# Mutating a nanobody against an HxlR-type helix-turn-helix protein

The target was an HTH hxlR-type domain-containing protein from unclassified Theionarchaea, possibly one domain of a longer chain.

Target sequence: MEDKDIREFHKVLGLTATVDILKSIEQGKGQYKDFLQIAGVAIINRRIRQLIDIRIIEHHFEREHKRREWYTLTKKGKRVVKAINRLEEAFQKE

Starting nanobody (VHH) sequence: QVQLVESGGGLVQAGGSLRLSCAASGSISSYDMVGWYRQAPGKQRELVAAILLFDTLYYADSVKGRFTLSRDNAKNTVYLQMNSLKPEDTAVYYCNVEKDGQYWGQGTQVTVSS

Modelled complex:
Amino acid sequence: MEDKDIREFHKVLGLTATVDILKSIEQGKGQYKDFLQIAGVAIINRRIRQLIDIRIIEHHFEREHKRREWYTLTKKGKRVVKAINRLEEAFQKE
Amino acid sequence: QVQLVESGGGLVQAGGSLRLSCAASGSISSYDMVGWYRQAPGKQRELVAAILLFDTLYYADSVKGRFTLSRDNAKNTVYLQMNSLKPEDTAVYYCNVEKDGQYWGQGTQVTVSS
């Protein structure tokens, strides 16, 4: 594992909207419009690019008669979100 | 720098149509976002329609089925076709792009009379 990759992960994890977007996707609210409840367009666009670059999320587009797009967690992304939930639970417990 | 020029606003009766245009000084196919916001007097600016990341089309619920966003990459121009206009659509409409920052046009007034 390269220290640079972990540093980029830590950086992105600490940025505005990152965890909220990931939890939104985990909860089945993975369309772009769902992210507009969390942040403005500039922040969302930047986070989406960053999270795709570190392979935590991926974009889908339905090409059939329905024009739908959505984001899902990758296998890595699912492990990361599960770990985030555990960290938050540990922090919240007295 | 990106310069944006809106046109096509005006006064129209309810049920009518208008087409807004936004000409950009740069290549619109390279932008992370291009679209339209609107602001009515005393209200916050709201996103109306946009071509977002990965060419995802967005429309606010209040305009779905009535407004259609399109673009002409050769002319670096984005269009908002507004049909079945309502008095509630009265606002200043702003073209907006995201590239290395946000850029705004000067706005064009749309007034829908009942």

The site spanned target helices bearing Y32, L36, V41, A42, N45, R46, I48, R49 and I52, strands bearing H59, E69 and Y71, and a loop bearing R67. Residues are numbered sequentially along each chain, not by an antibody scheme. All structures and binding outcomes here were computed, not measured.

The starting binder relied mostly on its second complementarity-determining loop, CDR2. Its L52 lay against target Y32, L53 against target N45, I48 and R49, and F54 against target I52 and H59. Further along, T56 met target E69, and Y58 met target K33 and L36. In CDR1, D32 formed a salt bridge with target R49 and M33 touched target V41, while E98 in CDR3 rested on target A42. In the framework, L47 touched target L36, and K64 sat near the like-charged target K33.

1. Binder mutations L52->H and F54->L were together predicted to bind far worse than the starting design, the initial running best. They placed a polar ring where leucine had met target Y32 and removed the aromatic ring beside target I52 and H59. No reliable binding geometry emerged, and the two effects could not be separated.

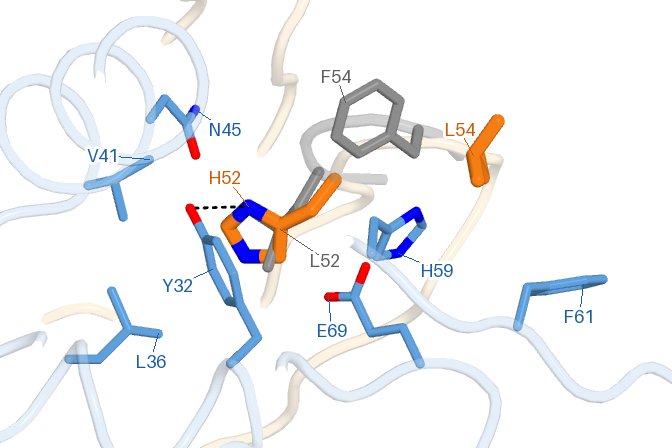
L52->H and F54->L near target Y32 and H59, with old side chains in gray, new ones in orange and target residues in blue. The close-ups each come from a single predicted structure, whose polar contacts are dashed; only those that persist from model to model count as bonds in the text.

2. L52->I with Y58->I underperformed in silico. Isoleucine branches closer to the backbone than the leucine that had touched target Y32, and lacks the reach of the tyrosine that had touched target K33 and L36. Either change may have spoiled the fit, but the variant's placement was too uncertain to tell.

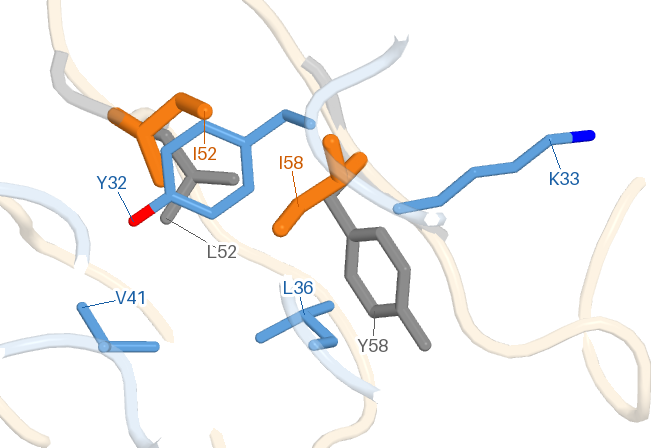
L52->I and Y58->I laid onto the earlier design's pose, beside target Y32, K33, L36 and V41.

3. Pairing L52->Y with F54->L was strongly disfavored by the calculation. This added bulk beside target Y32 while withdrawing it from target I52 and H59. The variant had no dependable pose, so there was no evidence that the new tyrosine stacked against the target's.

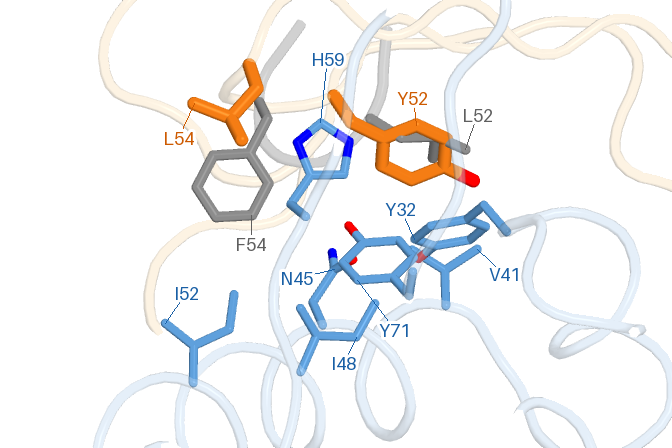
L52->Y and F54->L superimposed on the earlier design's pose, with target Y32, I52 and H59.

4. D32->K in CDR1 and E98->K in CDR3 were predicted to weaken binding greatly. The original acids had contacted target R49 and A42, respectively, and the lysines could not be placed with confidence. Repulsion from a target helix carrying R46 and R49 was a plausible cause, although neither charge reversal was tested alone.

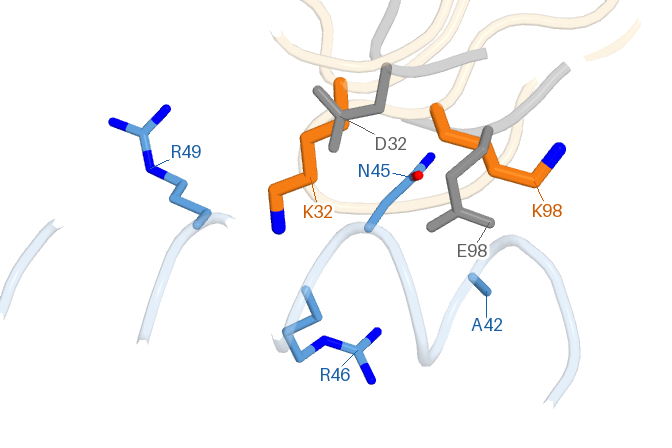
D32->K and E98->K with target A42, N45, R46 and R49.

5. The combination of D32->P and L57->D was predicted to destabilize the complex. Proline could not preserve the salt bridge to target R49 and would restrict the CDR1 backbone. Binder L57, in CDR2, had only grazed target R67, and the uncertain model left open whether aspartate could pair with that arginine.

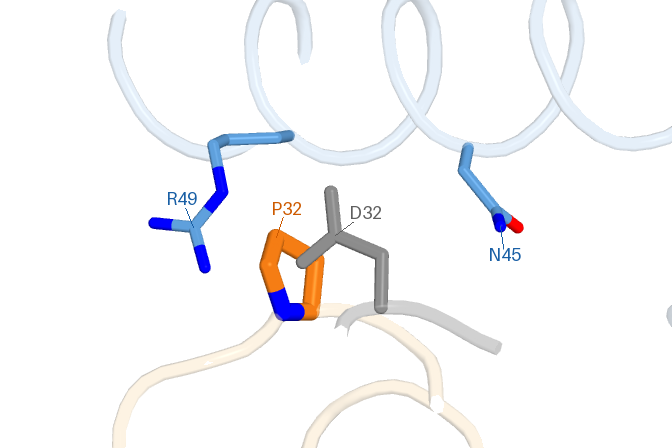
D32->P beside target N45 and R49.

6. F54->Q with T56->H underperformed by a wide margin in silico. A flexible amide replaced the ring against target I52 and H59, and a larger imidazole replaced the threonine against target E69. Lost nonpolar packing or crowding could have been responsible, but no trustworthy structure distinguished them.

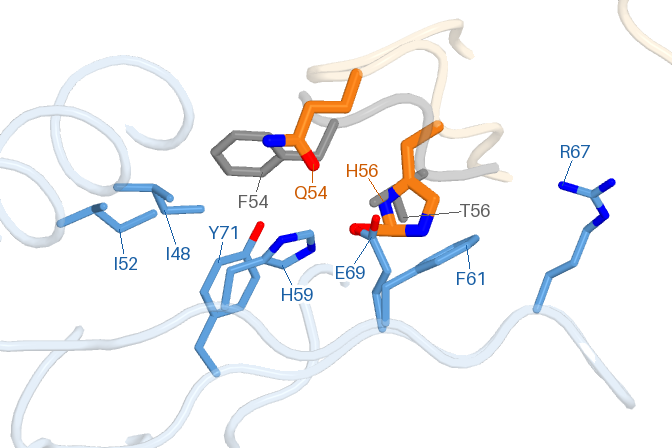
F54->Q and T56->H among target I52, H59, E69 and Y71.

7. F54->L alone was predicted to bind far worse. Although still hydrophobic, the variant found no convincing pose, suggesting that the surface at target I52 and H59 needed the size or flatness of phenylalanine. This mutation could also have accounted for rounds 1 and 3, which therefore said little about histidine or tyrosine at binder position 52.

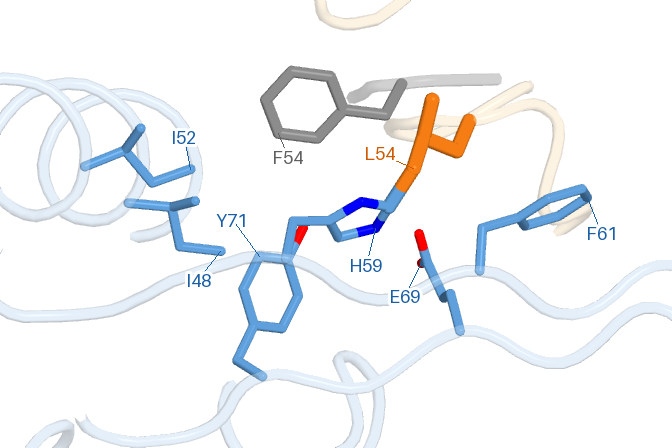
F54->L with target I48, I52, H59 and Y71.

8. L53->W and Y58->Q were heavily disfavored by the calculation. Tryptophan may have been too large for leucine's place among target N45, I48 and R49, while glutamine removed the ring beside target K33 and L36. With the new contacts unresolved, neither mutation could be singled out.

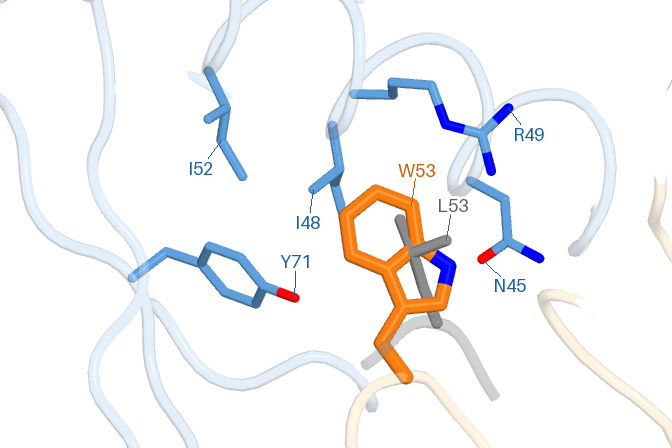
L53->W near target N45, I48, R49 and I52.

9. L53->F outperformed the starting design in silico and became the running best. The ring kept leucine's contacts with target I48 and R49 and reached target I52, while a backbone hydrogen bond replaced the packing against target N45.

The surrounding interface also shifted. Binder D32 gained a backbone hydrogen bond to target N45, binder L52 touched that same asparagine, and binder L47 reached target V41 as binder M33 left it. Target K33 lost both its contact with binder Y58 and its proximity to binder K64. The gain may thus have reflected a general reseating as much as the ring itself.

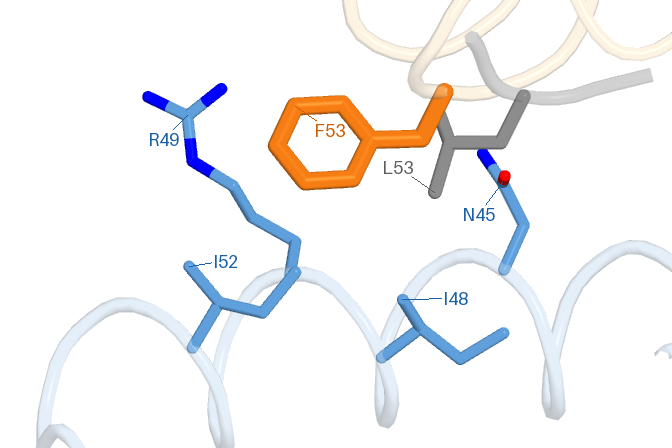
L53->F against target N45, I48, R49 and I52.

10. T56->N was predicted to weaken binding relative to the new running best. Threonine had by now been hydrogen bonding to target E69 and touching target Y32, and asparagine kept only the hydrogen bond. Threonine's compact, partly nonpolar shape therefore seemed to contribute something that an amide could not.

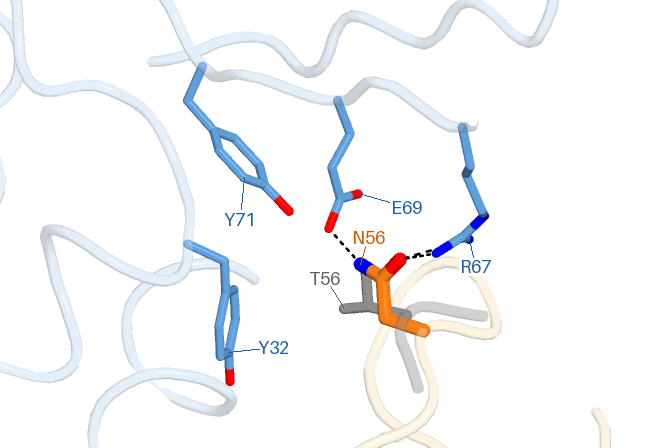
T56->N with target Y32, R67, E69 and Y71.

11. F53->T left predicted binding about the same, and F53 was retained. Threonine gave up the ring's packing against target I48, R49 and I52, but kept the backbone hydrogen bond to target N45 and added one from its side chain. The polar contact may have offset the lost packing.

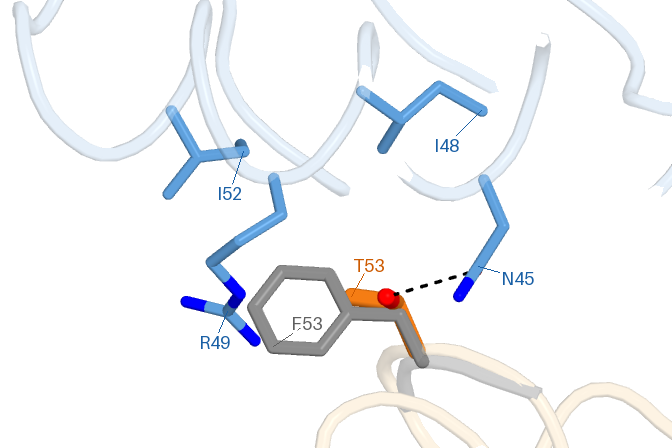
F53->T beside target N45, I48, R49 and I52.

12. F53->A also performed on a par with the running best in silico and was not carried forward. Alanine preserved the backbone bond to target N45 and contact with target R49, while binder D32 gained a backbone hydrogen bond to that arginine. The ring appeared dispensable, which supported the idea that backbone placement mattered here.

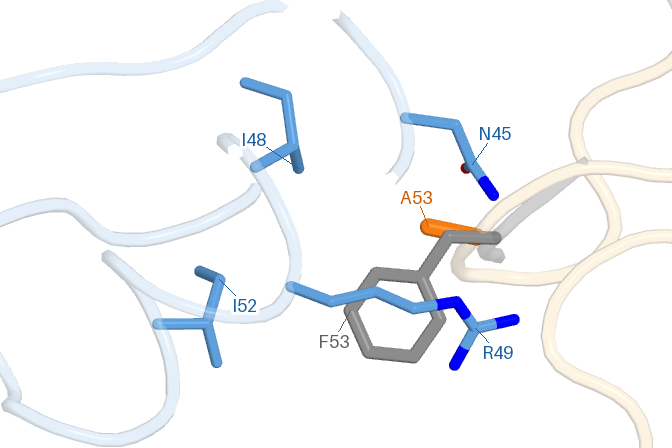
F53->A near target N45, I48, R49 and I52.

13. F53->R was predicted to destabilize the complex severely. Phenylalanine had occupied a largely nonpolar patch formed by target I48, R49 and I52, whereas the arginine variant could not be positioned reliably. A long, positive side chain was probably ill suited to a place beside the target's own arginine.

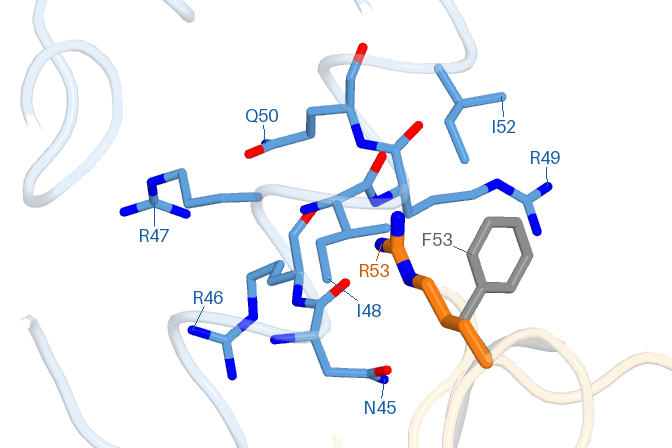
F53->R laid onto the earlier design's pose, near target N45, R46, I48, R49 and I52.

14. The calculation strongly disfavored D32->Y combined with L52->F. Aspartate had provided a salt bridge to target R49 and a backbone bond to target N45, and leucine had nestled among target Y32, V41 and N45. Lost charge pairing and added bulk were both plausible causes, but the model was too uncertain to show either.

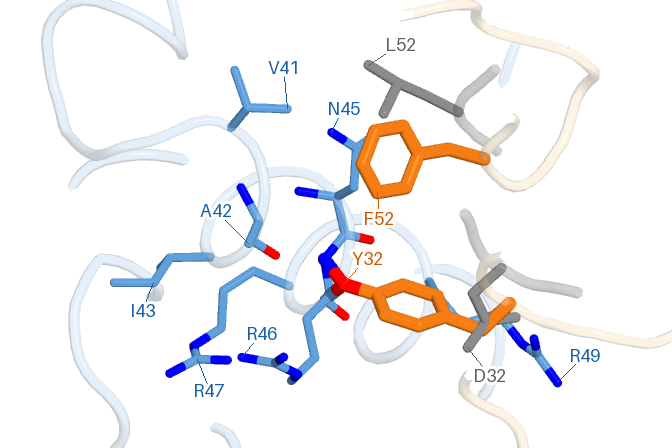
D32->Y and L52->F with target V41, N45, R46 and R49.

15. F53->L with Y58->H was predicted to bind far better and became the running best. The restored leucine kept the backbone bond to target N45 and lay against target N45, I48 and R49, no longer reaching target I52. Histidine touched target V41, as tyrosine had in the preceding best, and binder F54 gained a backbone hydrogen bond to target R67.

Because position 53 had reverted, this design differed from the start only by Y58->H, which isolated that mutation as the source of its large predicted advantage over the start. The smaller ring may have let CDR2 settle more favorably, though its own contact did not explain the gain.

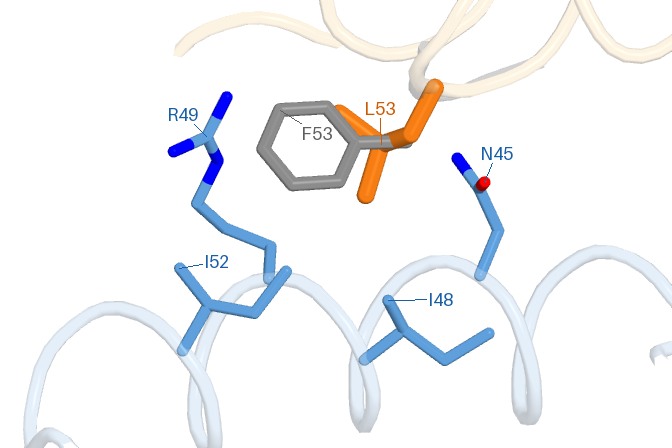
F53->L against target N45, I48, R49 and I52.

16. In this new background, L53->Q markedly underperformed in silico. Glutamine retained the backbone bond and the packing against target N45 and R49, and even added a hydrogen bond to the backbone of target N45, but it lost target I48. Since alanine and threonine had lacked that contact without penalty in the earlier background, the cost of partly burying a long polar side chain seemed a likelier explanation.

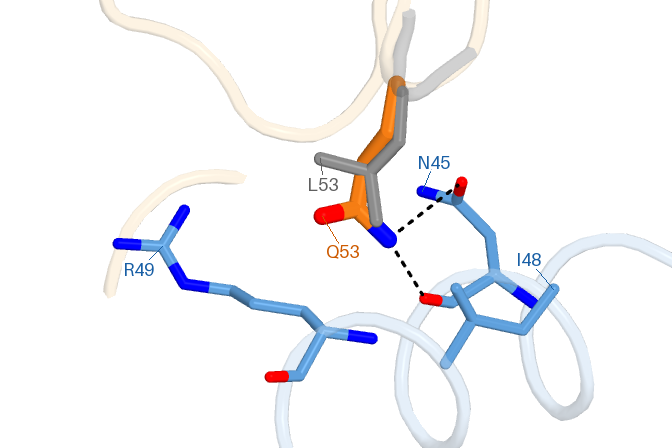
L53->Q with target N45, I48 and R49.

17. L52->A and D55->S were predicted to weaken binding sharply. Alanine merely brushed target Y32 and N45, where leucine had rested against both and against target V41. In the same loop, serine lost aspartate's faint contact with target R67, and in CDR1, M33 moved from target A42 to V41. Reduced packing was the more evident change, although the mutations were not separated.

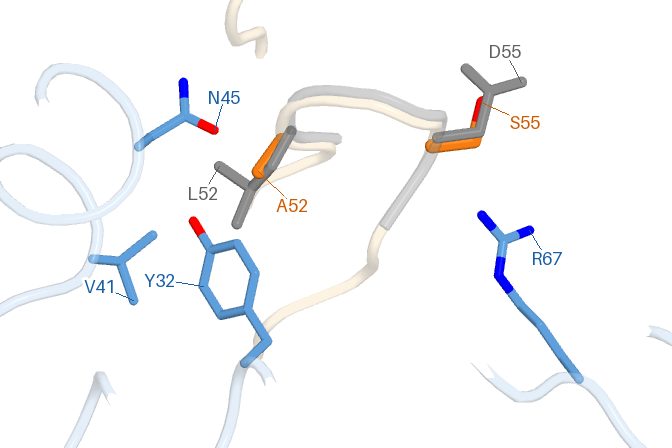
L52->A and D55->S near target Y32, V41, N45 and R67.

18. T56->D was strongly disfavored by the calculation. Threonine had hydrogen bonded to target E69, whereas aspartate lay against that glutamate without the bond. Exchanging a favorable polar contact for neighboring negative charges probably caused the decline.

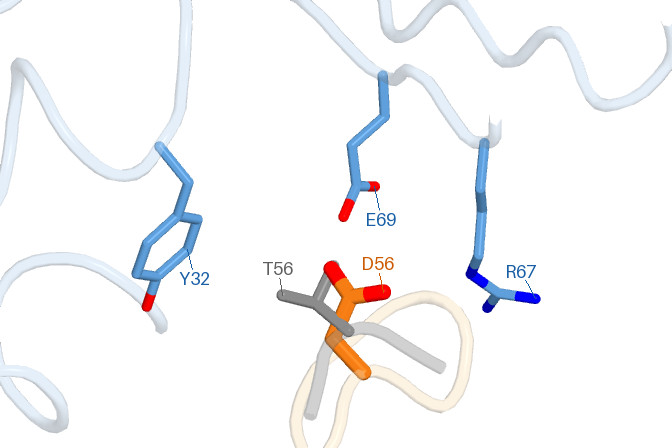
T56->D beside target Y32, R67 and E69.

19. L52->I on its own was predicted to bind far worse. Isoleucine still touched target Y32 and N45 but lost leucine's contact with target V41. Because the two side chains are isomers, the result pointed to shape, beyond hydrophobicity, as a requirement of this position.

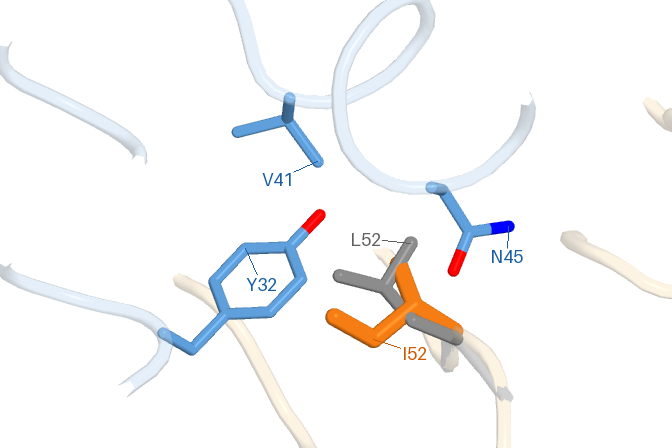
L52->I with target Y32, V41 and N45.

The overall best design came from round 15 and carried Y58->H as its only net mutation. It far outperformed the start in silico, and its interface was modelled with confidence.

Final sequence: QVQLVESGGGLVQAGGSLRLSCAASGSISSYDMVGWYRQAPGKQRELVAAILLFDTLHYADSVKGRFTLSRDNAKNTVYLQMNSLKPEDTAVYYCNVEKDGQYWGQGTQVTVSS

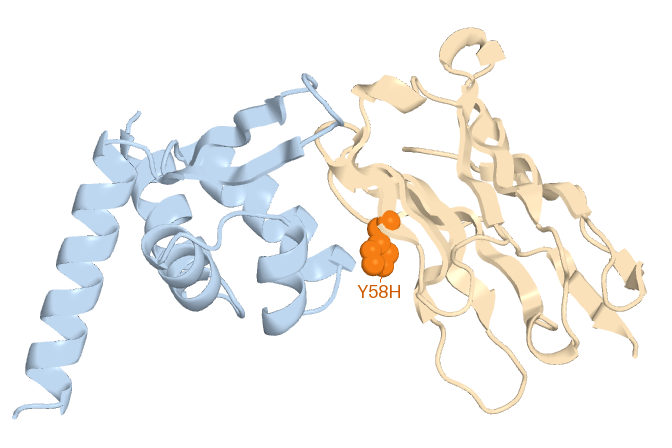
The final complex, with the target in pale blue, the binder in pale orange and the side chain changed by Y58->H as orange spheres.

Against this target, the predictions favored an interface carried by CDR2. They preferred leucine at binder position 52, fitted among target Y32, V41 and N45, and phenylalanine at 54, against target I52, H59 and Y71 with its backbone bonded to target R67. Threonine at 56 supplied a small, neutral hydrogen-bonding partner for target E69, and histidine was preferred to tyrosine at 58, beside target V41. Binder position 53 bonded through its backbone to target N45 and was more permissive: leucine served in the best design, while phenylalanine, threonine and alanine were comparable alongside Y58 but untested with H58.

Outside CDR2, the favored design paired binder D32 and E98 with target R49 and R46, respectively, and set binder M33 and L47 against target A42 and V41. The calculations argued against isoleucine at binder position 52, long polar or positive side chains at 53, loss of the ring at 54, aspartate or asparagine at 56, and reversing both acidic charges that faced the target's arginines.